Researcher: Which surface does this minibinder cover? Its target is a FecR protein domain-containing protein from Alphaproteobacteria.

Target sequence: MVKQAQGFPAASVGIQVPVGRIAAGRSRWQTVLQARDTPMVYRLHAIDGLIVEVDGAARMIHADPGASVDVQAKKIRVKAATGSGGHVAQGWYVLVS

Starting binder: SPLNQVMVLAEQAHRLKSAADTEAVRRRKREILASARGLEAQLGDDPDDRNFYRTVVDYIERATA

In silico complex, binder last:
């Protein structure tokens, strides 16, 4: 008899904080947030220096190596900052809200 | 994935950087670092993944110091 055993949805795993690696070159943008109708807040952690494009170049942010920046936007792309060192700028991002 | 988990732990460490230096905060910092280090056993042999993991753990070590 199977009762009350597996009736619940997977609620404990249904809310994951979206995370992802940044491995961005100097010449090509890496998308962090694909264009959406509602702005979201991402925290970007720069291991290497990053240039952050917010909402289709309406705003550009320089994140120095080791910095973290909170970005509220509908669209976010990143690339390696000039003079960041290395061929590929590394970092990671986390959806905050 | 262990890489996703270590990035989440790094965020938790990040949020504690400015927290008051209490025993509860110190205990949580130790727990975060231990959890992050424990994830190494779940990594495969991809050198790029292992390098990224090490870099994130280095960040956690600094944030929880």
């Amino acid at each position: 008899m199977v009762k009350q055993a597996q009736g619940f949805p997977a609620a404990s795993v249904g809310i994951q904080v979206p995370v992802g690696r940044i491995a961005a070159g100097r010449s090509r943008w890496q998308t962090v947030l694909q264009a959406r109708d509602t702005p979201m807040v991402y925290r970007l952690h720069a291991i290497d220096g990053l240039i952050v494009e917010v909402d289709g170049a309406a705003r550009m942010i320089h994140a120095d190596p080791g910095a973290s920046v909170d970005v509220q936007a509908k669209k976010i792309r990143v690339k390696a900052a000039t003079g960041s060192g290395g061929h590929v700028a590394q970092g990671w991002y986390v959806l905050v809200s | 994935s262990p890489l996703n988990q270590v990035m989440v732990l790094a965020e938790q460490a990040h949020r504690l950087k400015s927290a008051a230096d209490t025993e509860a905060v110190r205990r949580r910092k130790r727990e975060i670092l231990a959890s992050a280090r424990g994830l190494e056993a779940q990594l495969g042999d991809d050198p790029d993944d292992r390098n990224f993991y090490r870099t994130v753990v280095d960040y956690i070590e600094r944030a929880t110091a």

Modeller: It lies across a face made mostly of strands, where the target's hydrophobic V19, W92 and V94 sit among R21, R43 and H45. Binder helices 1 and 3 make the contacts. Everything said here about structure and binding is computed, not measured. Each design is compared with the template, the best design so far.

Researcher: What does N4F do in helix 1, where the asparagine rests against the target's V19?

Modeller: Predicted affinity is about the same, so the template stays. The phenylalanine also meets V19, and binder F52 gains contact with target W92, without evident benefit.

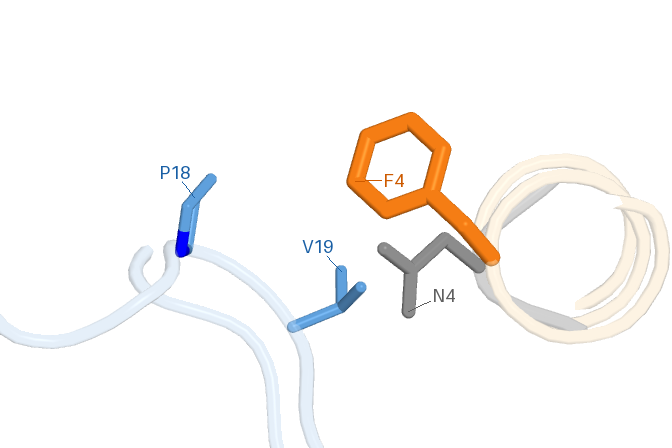
N4F beside target P18 and V19, with the old side chain gray, the new one orange and target residues blue. Only one of the repeated predictions is pictured each time, with dashes for its possible hydrogen bonds; some don't hold up in repeat predictions, and the text doesn't count them.

Researcher: And F52L in helix 3? That ring lies against the target's R21.

Modeller: It is expected to make little difference and is not kept. Leucine still touches R21, while the pose shifts and trades contacts elsewhere. An aromatic ring seems optional here.

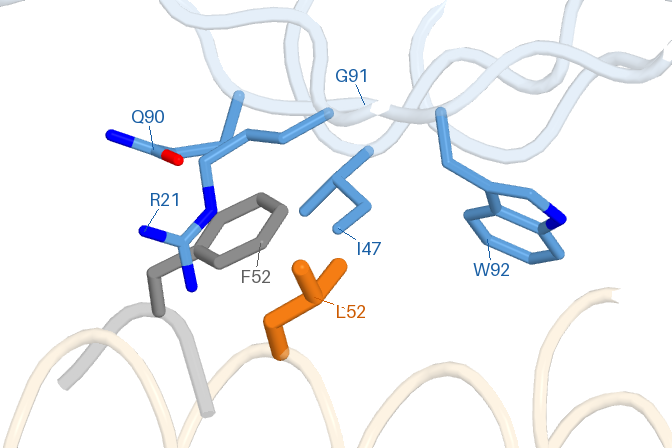
F52L with target R21, I47, Q90, G91 and W92.

Researcher: What about P2L with E11Q, both in helix 1? P2 has no stable partner, while E11 touches target R43 and V94, forms a salt bridge with R43 and hydrogen-bonds to H45.

Modeller: Predicted affinity decreases, and the template stands. The binder cannot be placed reliably. Losing the charge that pairs with R43 is a plausible cause, but P2L may contribute.

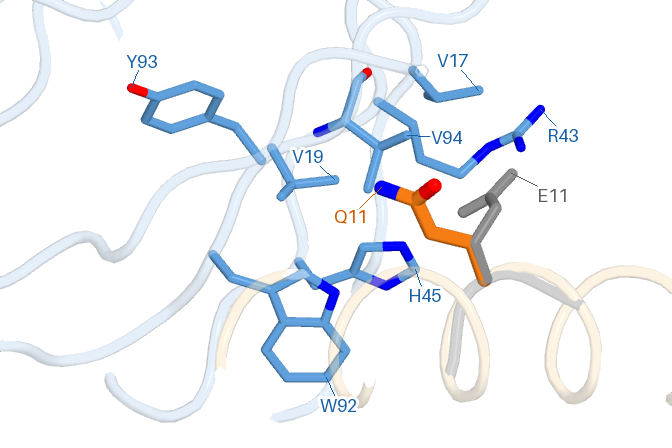
E11Q laid onto the earlier pose, with target residues including R43, H45 and V94.

Researcher: Suppose that glutamate changes through E11D, along with Y59F in helix 3, where the tyrosine leans on target W92.

Modeller: The pair is expected to help greatly, and this becomes the template. D11 keeps the links to R43, H45 and V94, F59 stays against W92, and binder M7 gains a backbone hydrogen bond to W92. A shorter acid may let the helix settle closer, or a ring without a hydroxyl may suit the tryptophan better. Neither substitution can be credited alone.

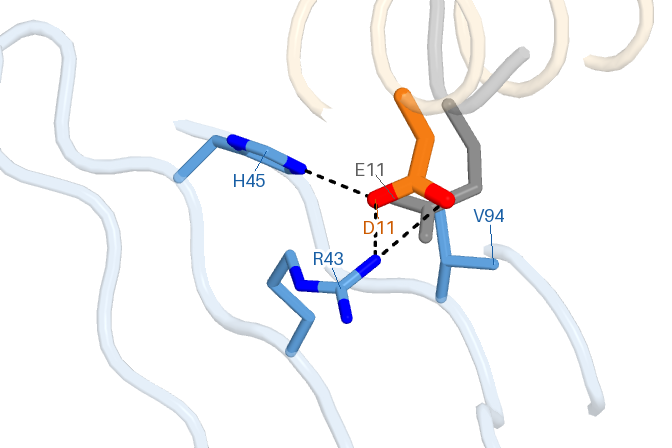
E11D with target R43, H45 and V94.

Researcher: What happens with D11M, replacing the aspartate that engages target R43, H45 and V94?

Modeller: Predicted affinity decreases sharply, so D11 stays. The binder adopts a different pose, with methionine against target V17 and P18. Methionine cannot form the salt bridge, which suggests that an acid here holds the binder in position.

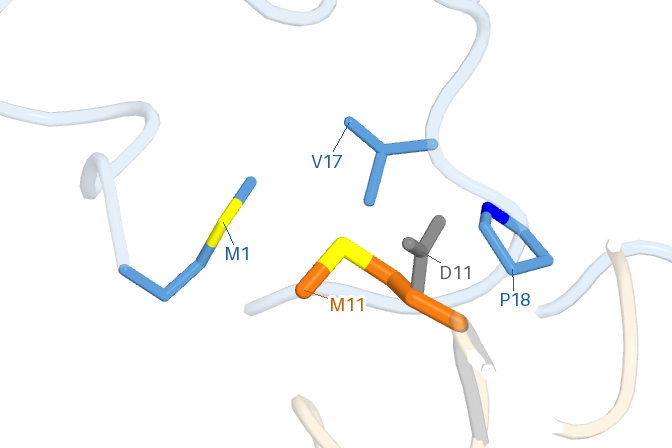
D11M with target M1, V17 and P18, the old binder laid onto the new pose.

Researcher: How does A10G fare? This helix 1 alanine touches the target's W92.

Modeller: Predicted affinity increases, and G10 joins the template. Glycine only grazes W92, the pose shifts, and binder V8 loses contact with target V19. These contacts do not explain the gain. Glycine usually costs helix stability, but removing the methyl might give the tryptophan room.

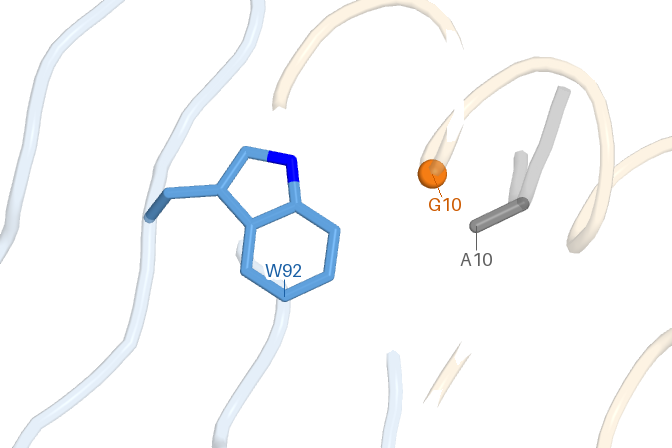
A10G beside target W92.

Researcher: In helix 3, T55 sits against the target's loop residue I47. What of T55R?

Modeller: It is expected to help and is carried forward. Arginine keeps the I47 contact and adds a salt bridge to the target's D48, while binder N51 gains a hydrogen bond to target Q90. The long side chain probably suits this loop by offering hydrocarbon to the isoleucine and a positive tip to the acid.

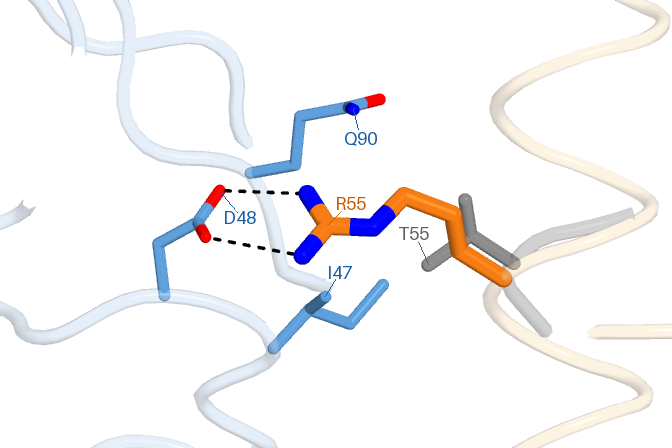
T55R with target I47, D48 and Q90.

Researcher: And F52E with R55S? F52 now touches target R21 and I47, and R55 spans target I47 and D48.

Modeller: Together they are expected to hurt, and neither is kept. E52 touches only R21. S55 retains I47 and hydrogen-bonds to target Q90, but the salt bridge disappears, and binder M7 loses R21. The cost could come from the lost charge pair, the reduced hydrophobic cover, or both.

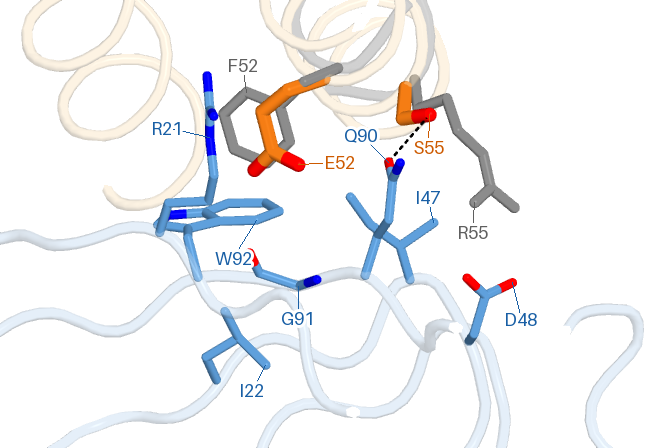
F52E and R55S with target residues including R21, I47, D48 and Q90.

Researcher: What does S35V do in helix 2, where the serine has no lasting target contact?

Modeller: Predicted affinity holds level, and the template is unchanged. Valine finds no regular partner either, probably because this helix lies outside the interface.

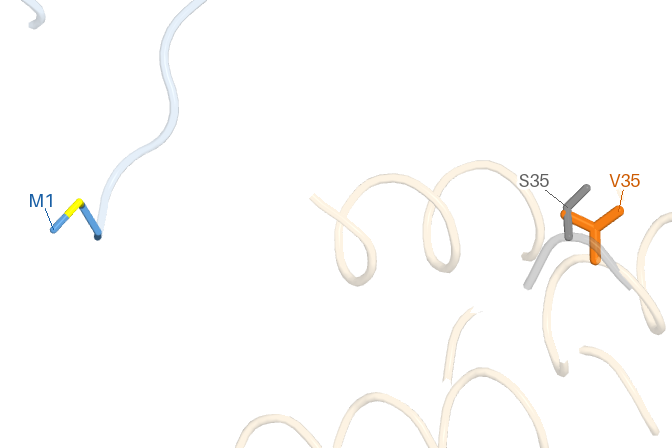
S35V with target M1.

Researcher: Consider R15W with V56F. R15 in helix 1 touches target R43 despite their like charges, and V56 in helix 3 meets target W92.

Modeller: A large decrease in affinity is predicted, so both are dropped. No dependable pose emerges from which to read contacts. Either bulky ring might crowd the interface, but their effects cannot be separated.

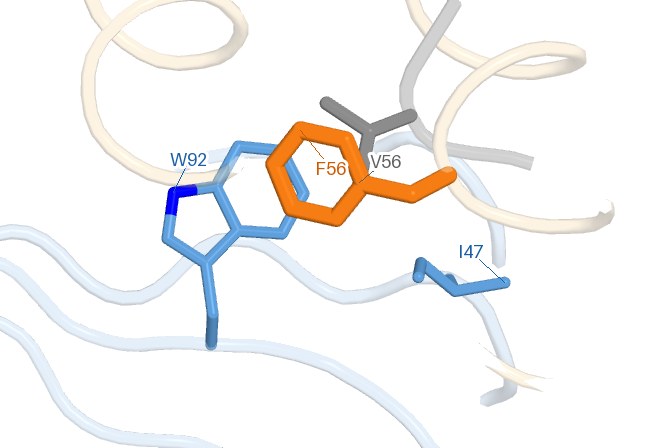
V56F with target I47 and W92.

Researcher: What about H14Y with A63E? H14 in helix 1 touches target H45 and hydrogen-bonds to S68, while A63 in helix 3 has no consistent contact.

Modeller: Little change is expected, and the template stays. Y14 lies against target R43, H45 and S68 without the hydrogen bond, and E63 remains unengaged. Extra packing may offset the lost bond.

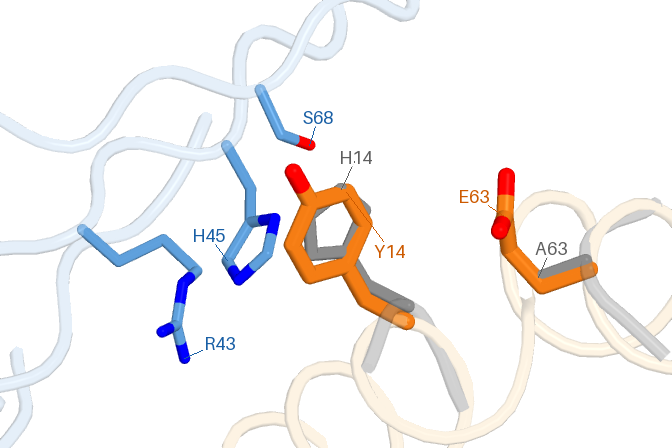
H14Y and A63E with target R43, H45 and S68.

Researcher: And L9F with D48L? L9 in helix 1 has no stable target partner, and the binder's D48, in helix 3, makes a backbone hydrogen bond to target R21.

Modeller: Predicted affinity hardly moves, so neither is adopted. F9 stays off the interface and L48 keeps the bond, presumably because a backbone interaction needs no particular side chain.

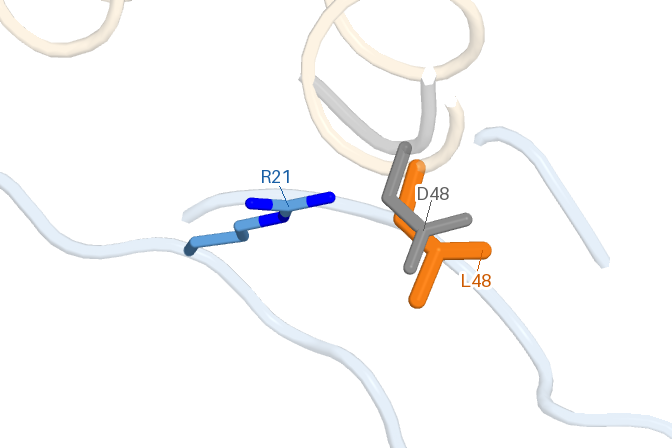
Binder substitution D48L beside target R21.

Researcher: What if L9F comes with D48V instead, at the same backbone link to R21?

Modeller: Predicted affinity is again similar, leaving the template in place. F9 remains unengaged and V48 only brushes R21, so even that hydrogen bond may be dispensable.

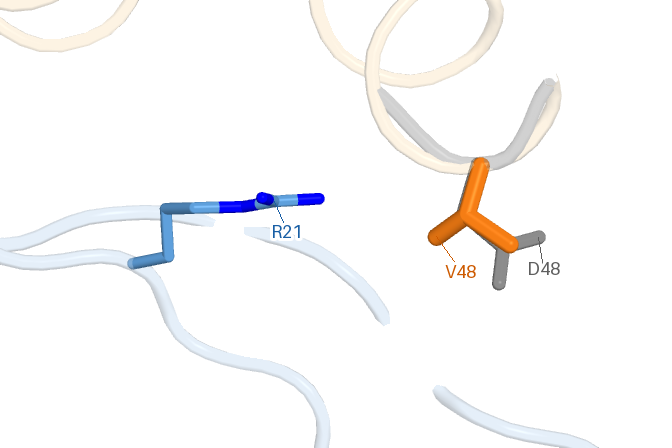
Binder substitution D48V beside target R21, the old binder laid onto the new pose.

Researcher: How about M7I with H14D in helix 1? M7 covers target V19, G20, R21 and W92, with its backbone bond to W92, and H14 meets target H45 and S68.

Modeller: The pair is expected neither to help nor to hurt, and is not kept. I7 covers the same patch without the backbone bond. D14 keeps the hydrogen bond to S68 but leaves H45, and binder D11 loses its bond to H45. The contacts do not show why these losses are tolerated.

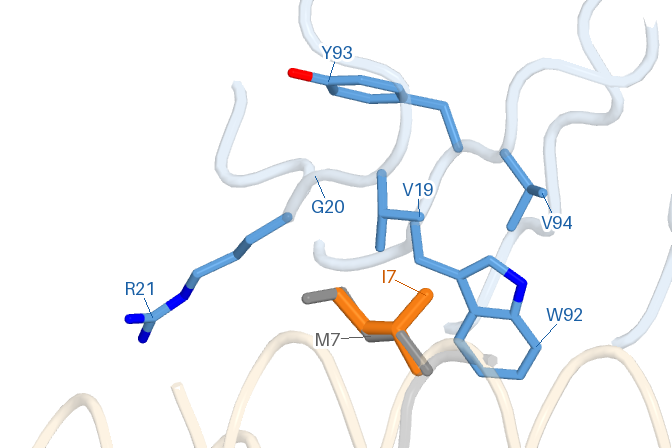
M7I with target residues including V19, G20, R21 and W92.

Researcher: Does S1L matter? The serine, in the binder's terminal loop, has no persistent target contact.

Modeller: Predicted affinity is essentially unchanged, so S1 remains. Leucine likewise finds no lasting hold on the target.

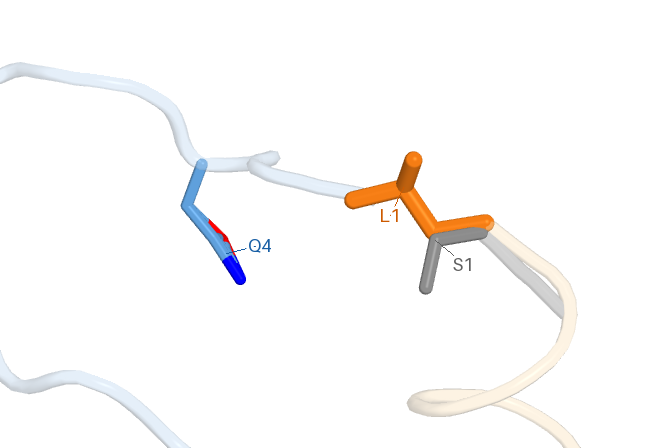
S1L with target Q4.

Researcher: And L9I, at that unengaged position in helix 1?

Modeller: No real effect is expected, and the template stands. Isoleucine also stays out of the interface, which probably explains the tolerance.

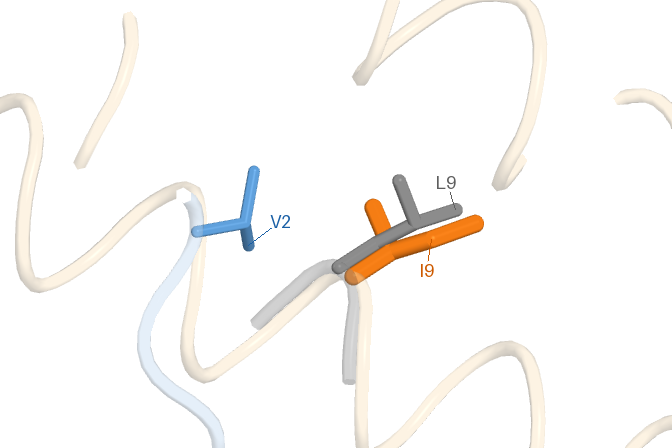
L9I with target V2.

Researcher: What does G38A do in helix 2, where glycine makes no regular target contact?

Modeller: It leaves predicted affinity about where it is and is not adopted. Alanine generally favors helices, but it adds no contact here.

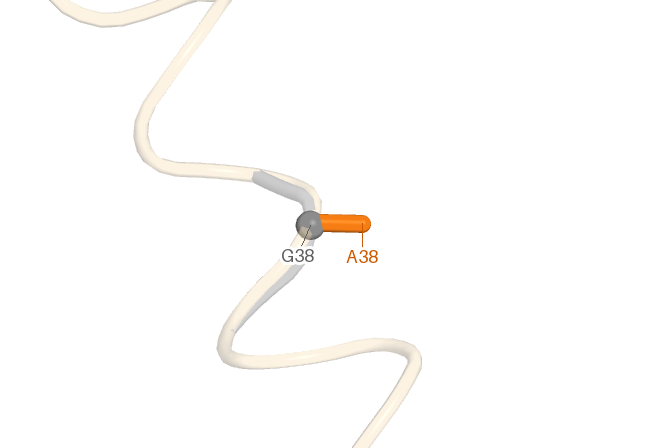
G38A, the old binder laid onto the new pose, with no target residue close enough to draw.

Researcher: Which design ranks best overall?

Modeller: The one carrying A10G, E11D, T55R and Y59F. Its predicted affinity is far above that of the start, and its interface is modelled with confidence.

Final binder: SPLNQVMVLGDQAHRLKSAADTEAVRRRKREILASARGLEAQLGDDPDDRNFYRRVVDFIERATA

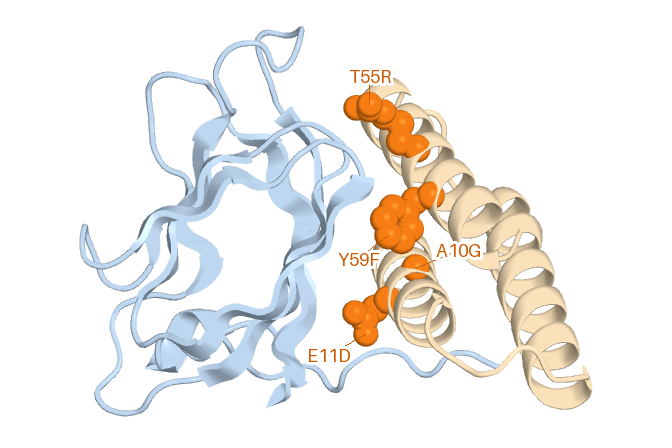
The final complex, with the target pale blue, the binder pale orange and side chains that differ from the start as orange spheres.

Researcher: What does this target want from a binder?

Modeller: The predictions favor an acid at binder position 11, facing target R43 and H45, and arginine at 55, reaching target I47 and D48. Between them, they favor hydrophobic cover: methionine or apparently isoleucine at 7 over target V19 to R21 and W92, phenylalanine or leucine at 52 against R21, and V56 and F59 against W92. Glycine is preferred to alanine at 10, while the advantage of D11 and F59 over the starting residues is seen only as a pair.

Binder D49 pairs with target R21 and binder N51 bonds to target Q90, though neither is varied. Binder positions 4, 14 and 48 appear tolerant, and substitutions away from the interface bring no predicted gain. The predictions argue against a neutral residue at 11, against combining an acid at 52 with serine at 55, and against placing bulky aromatics at 15 and 56 together.